The target is a HEPN domain-containing protein: MAEMSDHQDSDHFSYERTWDEIESMLDKAERKLNFHQLKMHQYRSKSKAWMFHARNFKALQGVVKTLRWTLGDKNIKHPLE

The starting nanobody, numbered sequentially like the target, is: ELQLVESGGGLVQAGGSLTVSCAASGFTFSKYVMGWSRQAPGKERELVAGVTYSGVTVYADTVKGRFTISRDNAKNTLYLQMNSLKPEDTAMYYCARLDIDVDDGLKVSRYWGQGTQVTVSG

In silico complex, binder last:
Amino acid sequence: MAEMSDHQDSDHFSYERTWDEIESMLDKAERKLNFHQLKMHQYRSKSKAWMFHARNFKALQGVVKTLRWTLGDKNIKHPLE
Amino acid sequence: ELQLVESGGGLVQAGGSLTVSCAASGFTFSKYVMGWSRQAPGKERELVAGVTYSGVTVYADTVKGRFTISRDNAKNTLYLQMNSLKPEDTAMYYCARLDIDVDDGLKVSRYWGQGTQVTVSG
Repeated sequence: MAEMSDHQDSDHFSYERTWDEIESMLDKAERKLNFHQLKMHQYRSKSKAWMFHARNFKALQGVVKTLRWTLGDKNIKHPLE
Repeated sequence: ELQLVESGGGLVQAGGSLTVSCAASGFTFSKYVMGWSRQAPGKERELVAGVTYSGVTVYADTVKGRFTISRDNAKNTLYLQMNSLKPEDTAMYYCARLDIDVDDGLKVSRYWGQGTQVTVSG
């Protein structure tokens, strides 16, 4: 018997995400965050385009904080704050 | 004492190439989003290229494919390689630190150098 988990995979869920997969997702999330950050400098503040990028920037800040906390970043004590 | 000092501007023939540089001091360069803006006579200043601390880049549509922004964090230096230059690229080019204040309504702030003139003839 190789490895037994407290969870079982199903058609909709997997409980075997690796550190490498989580780090890859963090890299992708940071790149998307950075893209929206730069786009906010391309448009007038409060314009329709600026607001689109600002909303995505804020959303991805939460994603990045959560992933960093998950990976053990000690500088992220409370990712929900 | 934030300082951004551009250099490398000059006169170049249409179709030519030029690299402008920006020496940064007074802040931890590697932690900031940086960019190049330009202002042609009678026009508004526009962001030409930007690069983040993680290496993500954006370009204005008018320069995409011709210009390349890069940074050397060990030397606190920002670069813009400009190829296939056109007379329309004639402008004062400014190095910029590009900030967003997340605690003040996502206020966009930009800090500029004095600029370096690029003139494309022909």

All structures and rankings here come from computed predictions of the interface, and none reflects a measured affinity.

## Position 54

Ser54, in the nanobody's CDR2 loop, hydrogen-bonds to target Asn34. What does Ser54Lys do?

The mutant ranks far higher and becomes the baseline. Lys54 forms salt bridges with target Asp27 and Glu30, lies against Glu30, Arg31 and Asn34, and hydrogen-bonds through its backbone to Arg31. Its length and positive charge probably let it engage an acidic patch beyond serine's reach.

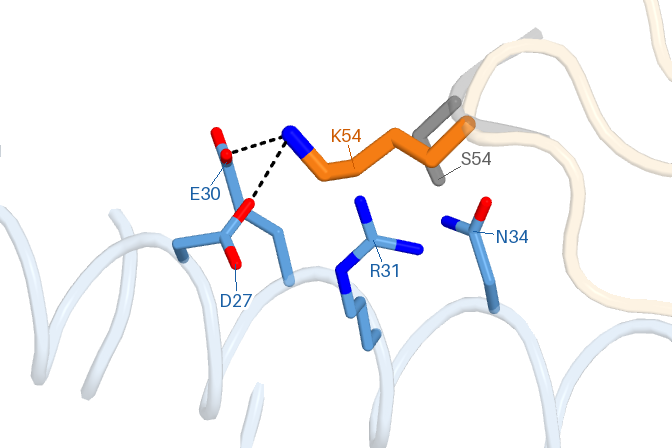
Ser54Lys is shown with the old side chain gray, the new one orange, and target Asp27, Glu30, Arg31 and Asn34 blue. Dashes in these pictures mark polar contacts in a single prediction; some don't hold up in repeat predictions, and the text doesn't count them.

## Positions 54 and 99

Lys54 now holds those salt bridges, while the backbone of CDR3's Asp99 hydrogen-bonds to target His41. How do Lys54Arg and Asp99Gln fare together?

They rank far lower, and no reliable complex is predicted. Keeping the charge at 54 is not enough here, though either substitution could be responsible.

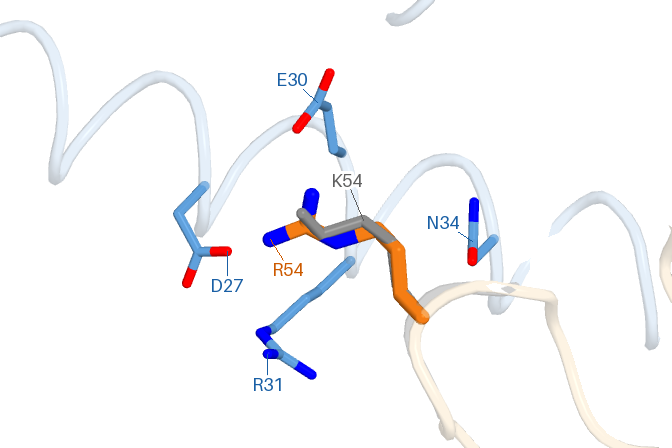
Lys54Arg is overlaid on the baseline pose beside target Asp27 and Glu30.

## Positions 108 and 109

In CDR3, Val108 rests against target His41 and Trp50, and Ser109 grazes His41. What follows from Val108Arg with Ser109Lys?

This pair ranks higher and is carried forward. Arg108 contacts target Met40 and His41 and hydrogen-bonds to Ser45 and the Tyr43 backbone, while Lys109 stays peripheral. Binder Leu98 and Arg110 gain hydrogen bonds to target Gln37 and His41, respectively. The loop may sit better, but neither substitution can be credited alone.

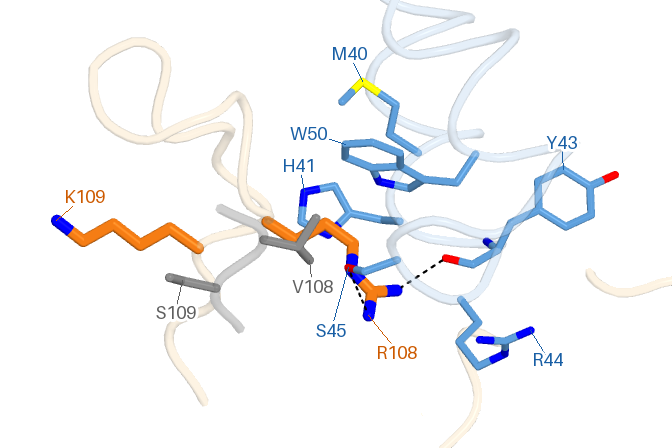
Val108Arg and Ser109Lys appear with target Met40, His41, Tyr43, Ser45 and Trp50.

## Positions 52 and 108

CDR2's Thr52 hydrogen-bonds to target Asn34 and touches Leu38, and Arg108 has the bonds just described. Where does Thr52Ser with Arg108Val rank?

It ranks higher, making a new baseline. Ser52 keeps the Asn34 bond without touching Leu38, and Val108 contacts target Met40 and His41. Arginine's hydrogen bonds appear dispensable, although the contacts do not explain the gain.

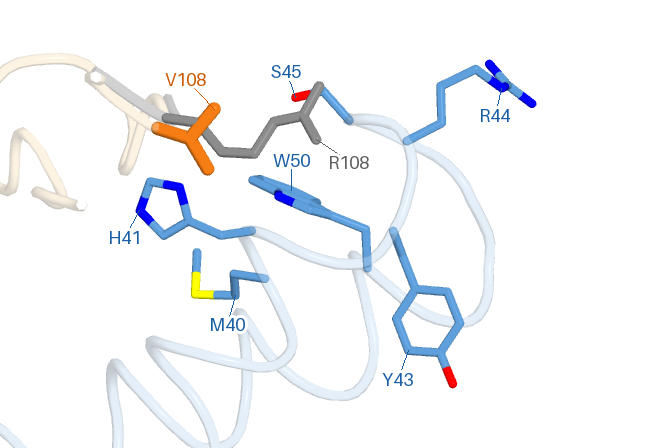
Arg108Val is drawn near target Met40, His41, Tyr43 and Ser45.

## Positions 53 and 108

CDR2's Tyr53 leans on target Asn34 and hydrogen-bonds to it, while Val108 meets Met40 and His41. What happens with Tyr53Ile and Val108Arg?

The result ranks far lower. Ile53 scarcely reaches Asn34, with which binder Ser52 loses its hydrogen bond and Lys54 its packing. Arg108 again bonds to the target's Tyr43 backbone. Since an earlier baseline accommodates arginine, losing the tyrosine is the likelier cause.

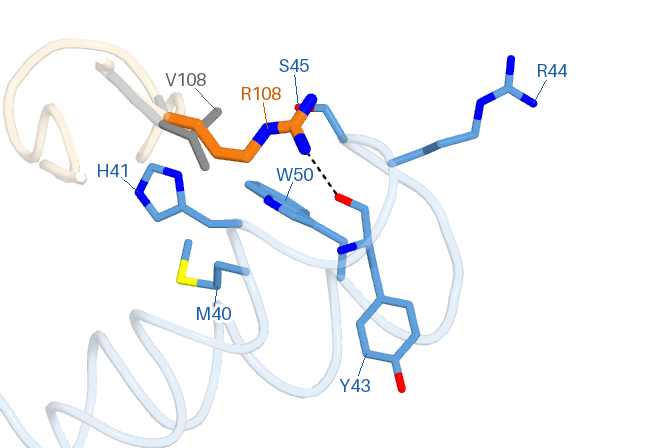
Val108Arg is shown beside target Met40, His41 and Tyr43.

## Positions 98 and 106

In CDR3, Leu98 contacts target His41 and bonds through its backbone to Gln37, while Leu106 covers target Ala54, Phe57 and Lys58. How does Leu98Asn with Leu106Gln compare?

It ranks far lower. Asn98 retains only the His41 contact, Gln106 makes no lasting contact, and binder Val102 leaves target Phe57. The polar amides probably cannot replace the leucines' combined packing.

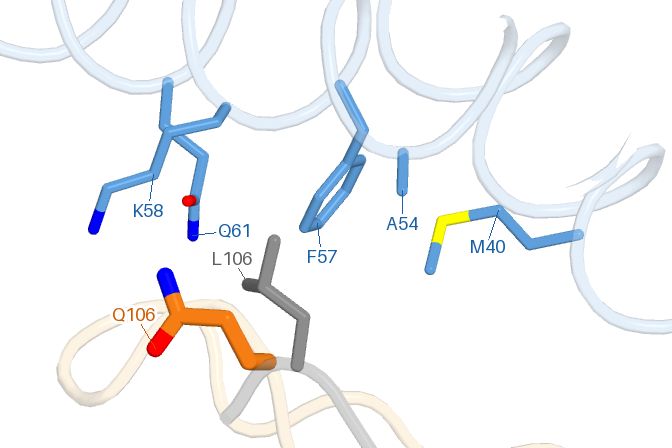
Leu106Gln appears with target Ala54, Phe57 and Lys58.

## Positions 57 and 58

CDR2's Thr57 brushes target Leu38, and Val58 sits against target Phe35 and Leu38. Do Thr57Phe and Val58Ile shift the ranking?

The mutant ranks about level, so the baseline stays. Ile58 additionally reaches target Lys39, Phe57 finds no stable partner, and binder Tyr59 loses its backbone bond to target Gln42. Small gains and losses may cancel.

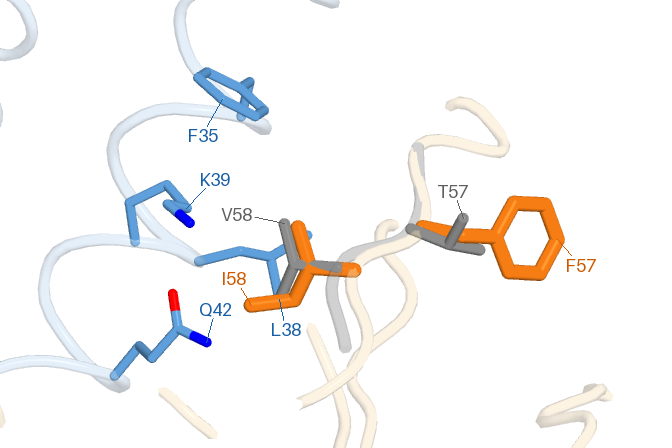
Thr57Phe and Val58Ile are drawn with target Phe35, Leu38, Lys39 and Gln42.

## Positions 53 and 56

Tyr53 engages target Asn34, and nearby Val56 spans target Arg31, Asn34 and Phe35. What comes of Tyr53Asp with Val56Tyr?

This combination ranks far lower. Asp53 hardly meets Asn34, Tyr56 misses Phe35, and binder Lys54 loses both salt bridges and lies near the positive target Arg68. An added acid near the acidic patch, extra bulk at 56, or both may displace the loop.

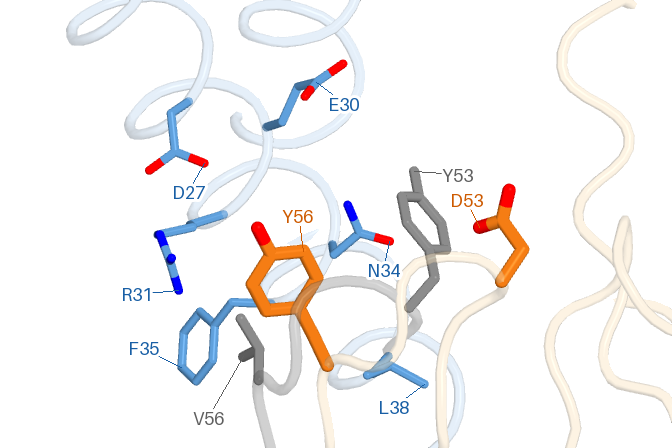
Tyr53Asp and Val56Tyr appear beside target Asp27, Glu30, Arg31, Asn34 and Phe35.

## Positions 52 and 98

Ser52 bonds to target Asn34, and Leu98 contacts target Gln37 and His41. How do Ser52Met and Leu98Ile perform?

They rank far lower, with no dependable binding pose. Methionine removes a hydroxyl and adds bulk, while isoleucine branches closer to the backbone. Either could disturb the fit.

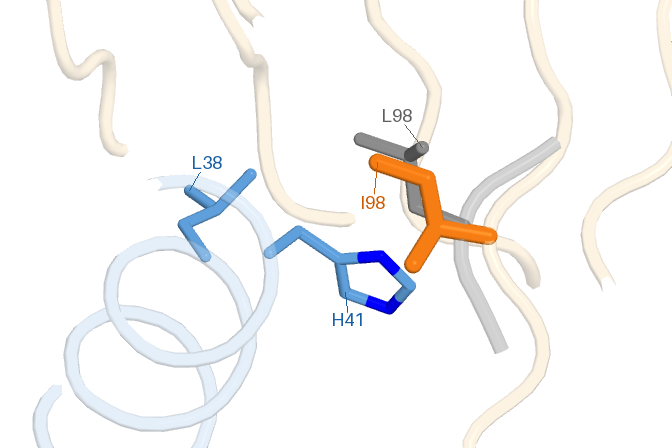
Leu98Ile is overlaid on the baseline pose near target Leu38 and His41.

## Position 106

Leu106 lies across target Ala54, Phe57 and Lys58. What does Leu106Asp do alone?

The ranking is essentially unchanged, and the baseline keeps leucine. Asp106 forms a salt bridge with Lys58, which plausibly repays the lost packing in a way neutral glutamine cannot.

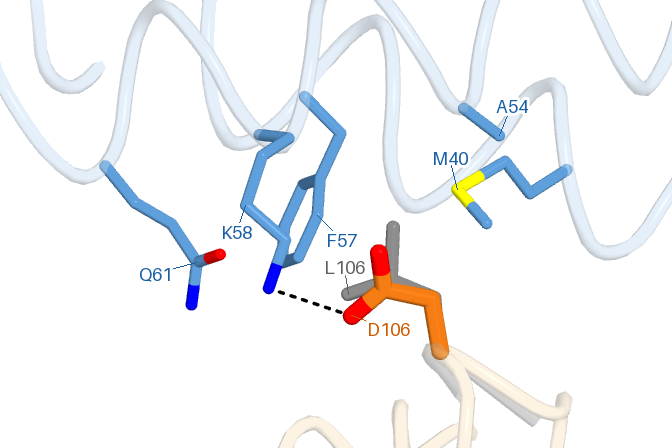
Leu106Asp is shown with target Ala54, Phe57 and Lys58.

## Positions 98 and 100

Leu98 rests on target His41, and CDR3's Ile100 nestles against target Gln37, Met40 and Phe57. Where do Leu98Phe and Ile100Asp place the mutant?

They place it far lower. Phe98 contacts target Leu38 and His41, but Asp100 only skims the surface, and binder Asp99's backbone bond switches from His41 to Gln37. A charge facing methionine and phenylalanine is probably costly, though the larger ring may contribute.

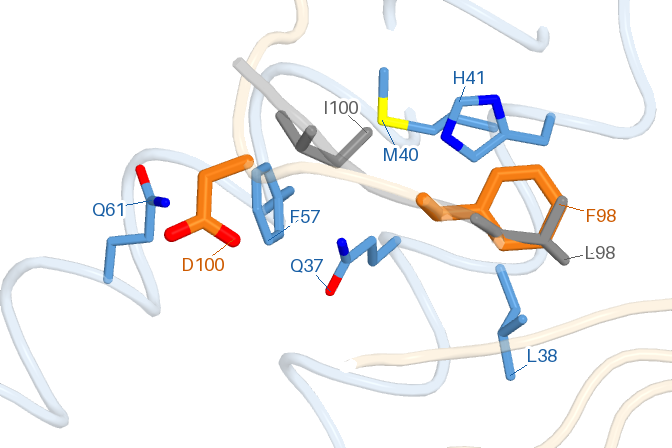
Leu98Phe and Ile100Asp appear with target Gln37, Leu38, Met40, His41 and Phe57.

## Position 99

Asp99 bonds to target His41 through its backbone. Does Asp99Ile make a difference?

It does, and the mutant ranks lower. That bond survives and CDR3 gains some packing, but binder Leu47, Lys54 and Leu98 lose contacts with target Gln42, Asn34 and Gln37, respectively. Aspartate may help set the loop's shape.

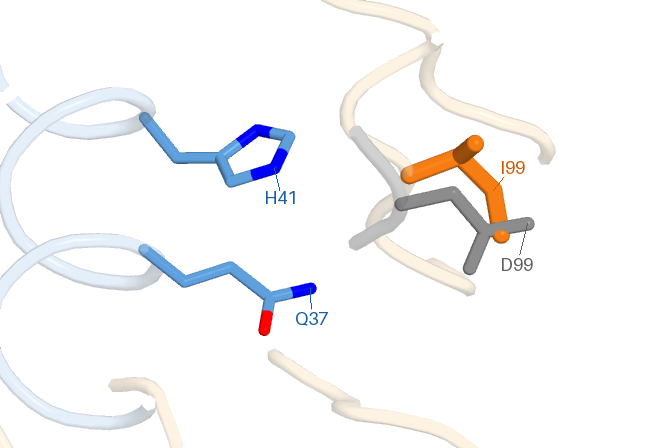
Asp99Ile is drawn beside target Gln37 and His41.

## Positions 51 and 108

CDR2's Val51 only just reaches target Leu38, while Val108 contacts target Met40 and His41. What about Val51Pro with Val108Ile?

The pair ranks far lower and yields no convincing complex. Proline removes a backbone hydrogen-bond donor and may distort the strand entering CDR2, although its effect is not isolated.

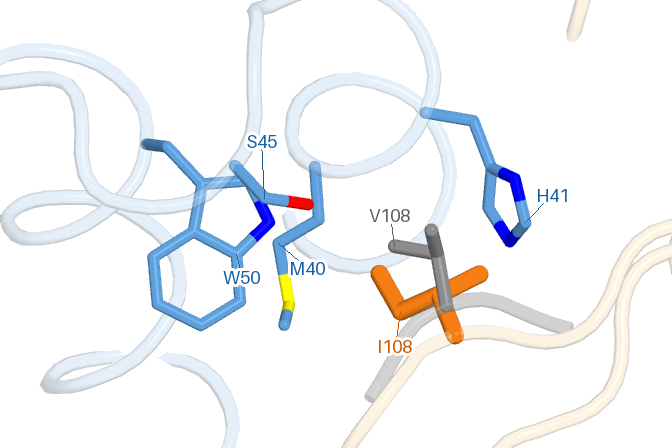
Val108Ile is overlaid on the baseline pose near target Met40, His41 and Trp50.

## Positions 50 and 106

Gly50, at the start of CDR2, grazes target Leu38, and Leu106 covers target Ala54, Phe57 and Lys58. How does Gly50Asn with Leu106His turn out?

It ranks far lower, and its placement on the target is uncertain. Since position 106 tolerates aspartate, crowding at 50 seems plausible, but histidine could also fit poorly.

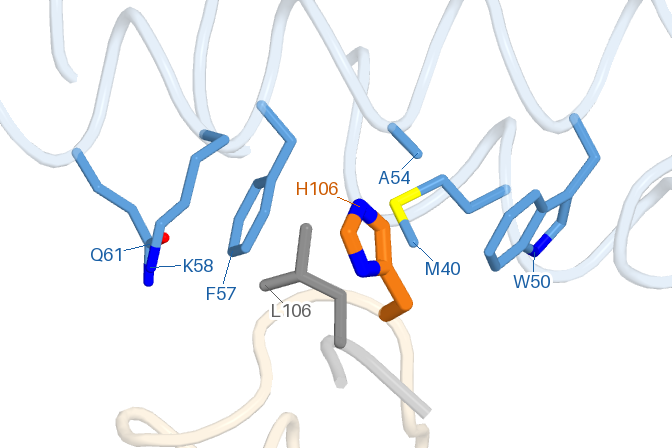
Leu106His is shown with target Trp50, Ala54, Phe57 and Lys58.

## Positions 59 and 99

The backbones of CDR2's Tyr59 and CDR3's Asp99 bond to target Gln42 and His41, respectively. What do Tyr59Leu and Asp99Asn change?

The mutant ranks lower. Both bonds persist, so the contacts offer no explanation.

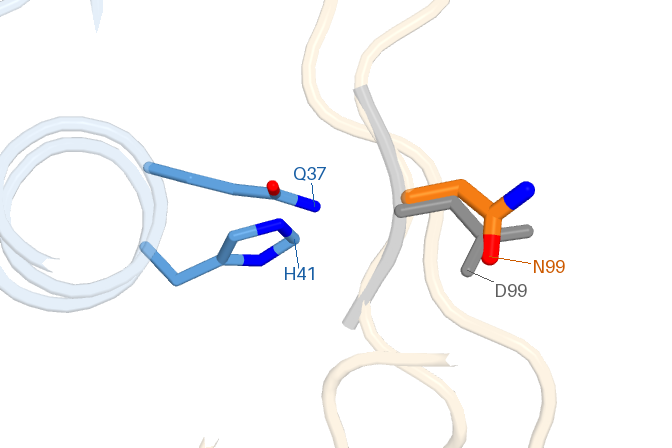
Asp99Asn appears beside target Gln37 and His41.

## Position 50

Gly50 makes only glancing contact with target Leu38. How does Gly50Leu fare alone?

It ranks far lower, with no trustworthy pose. Together with the asparagine mutant, this suggests that position 50 has little room or needs glycine's backbone flexibility.

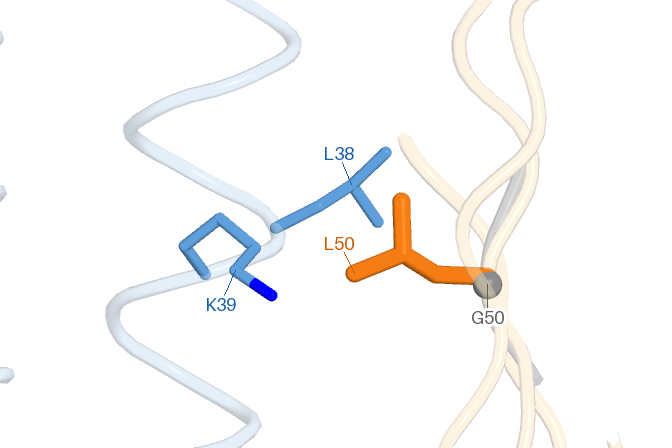
Gly50Leu is overlaid on the baseline pose near target Leu38 and Lys39.

## What this target wants

The best design carries Thr52Ser, Ser54Lys and Ser109Lys, has a confidently predicted interface, and ranks far higher than the start: ELQLVESGGGLVQAGGSLTVSCAASGFTFSKYVMGWSRQAPGKERELVAGVSYKGVTVYADTVKGRFTISRDNAKNTLYLQMNSLKPEDTAMYYCARLDIDVDDGLKVKRYWGQGTQVTVSG

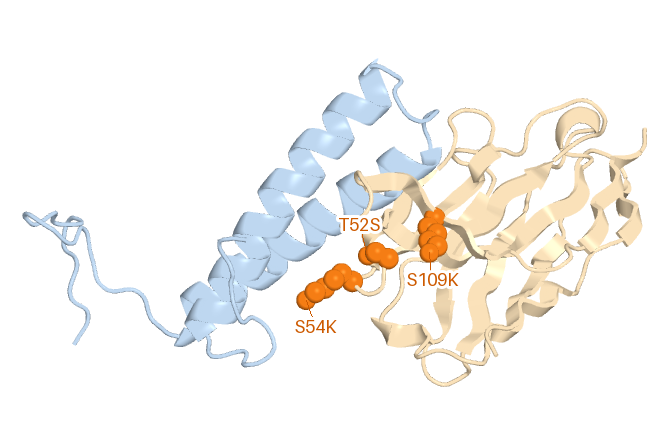
The final complex shows the target pale blue and the binder pale orange, with side chains that differ from the start as orange spheres.

The predictions most clearly favor lysine at binder position 54, facing target Asp27 and Glu30. Around it, they favor a small hydroxyl side chain at 52 and tyrosine at 53 to bond with target Asn34, and aliphatic residues at 56 and 58 against the same helix at Phe35.

In CDR3, the favored design sets hydrophobic Leu98, Ile100, Val102 and Val108 against the target surface formed by Met40, His41 and Phe57, while binder Asp99 and Arg110 hydrogen-bond to His41. Position 106 accepts either leucine for packing or aspartate to pair with target Lys58.

The predictions disfavor bulk at binder Gly50 and replacement of Asp99. On the weaker evidence of paired substitutions, they also advise against proline at 51, methionine at 52, charge at 100, and replacing Tyr53, Lys54 or Leu98.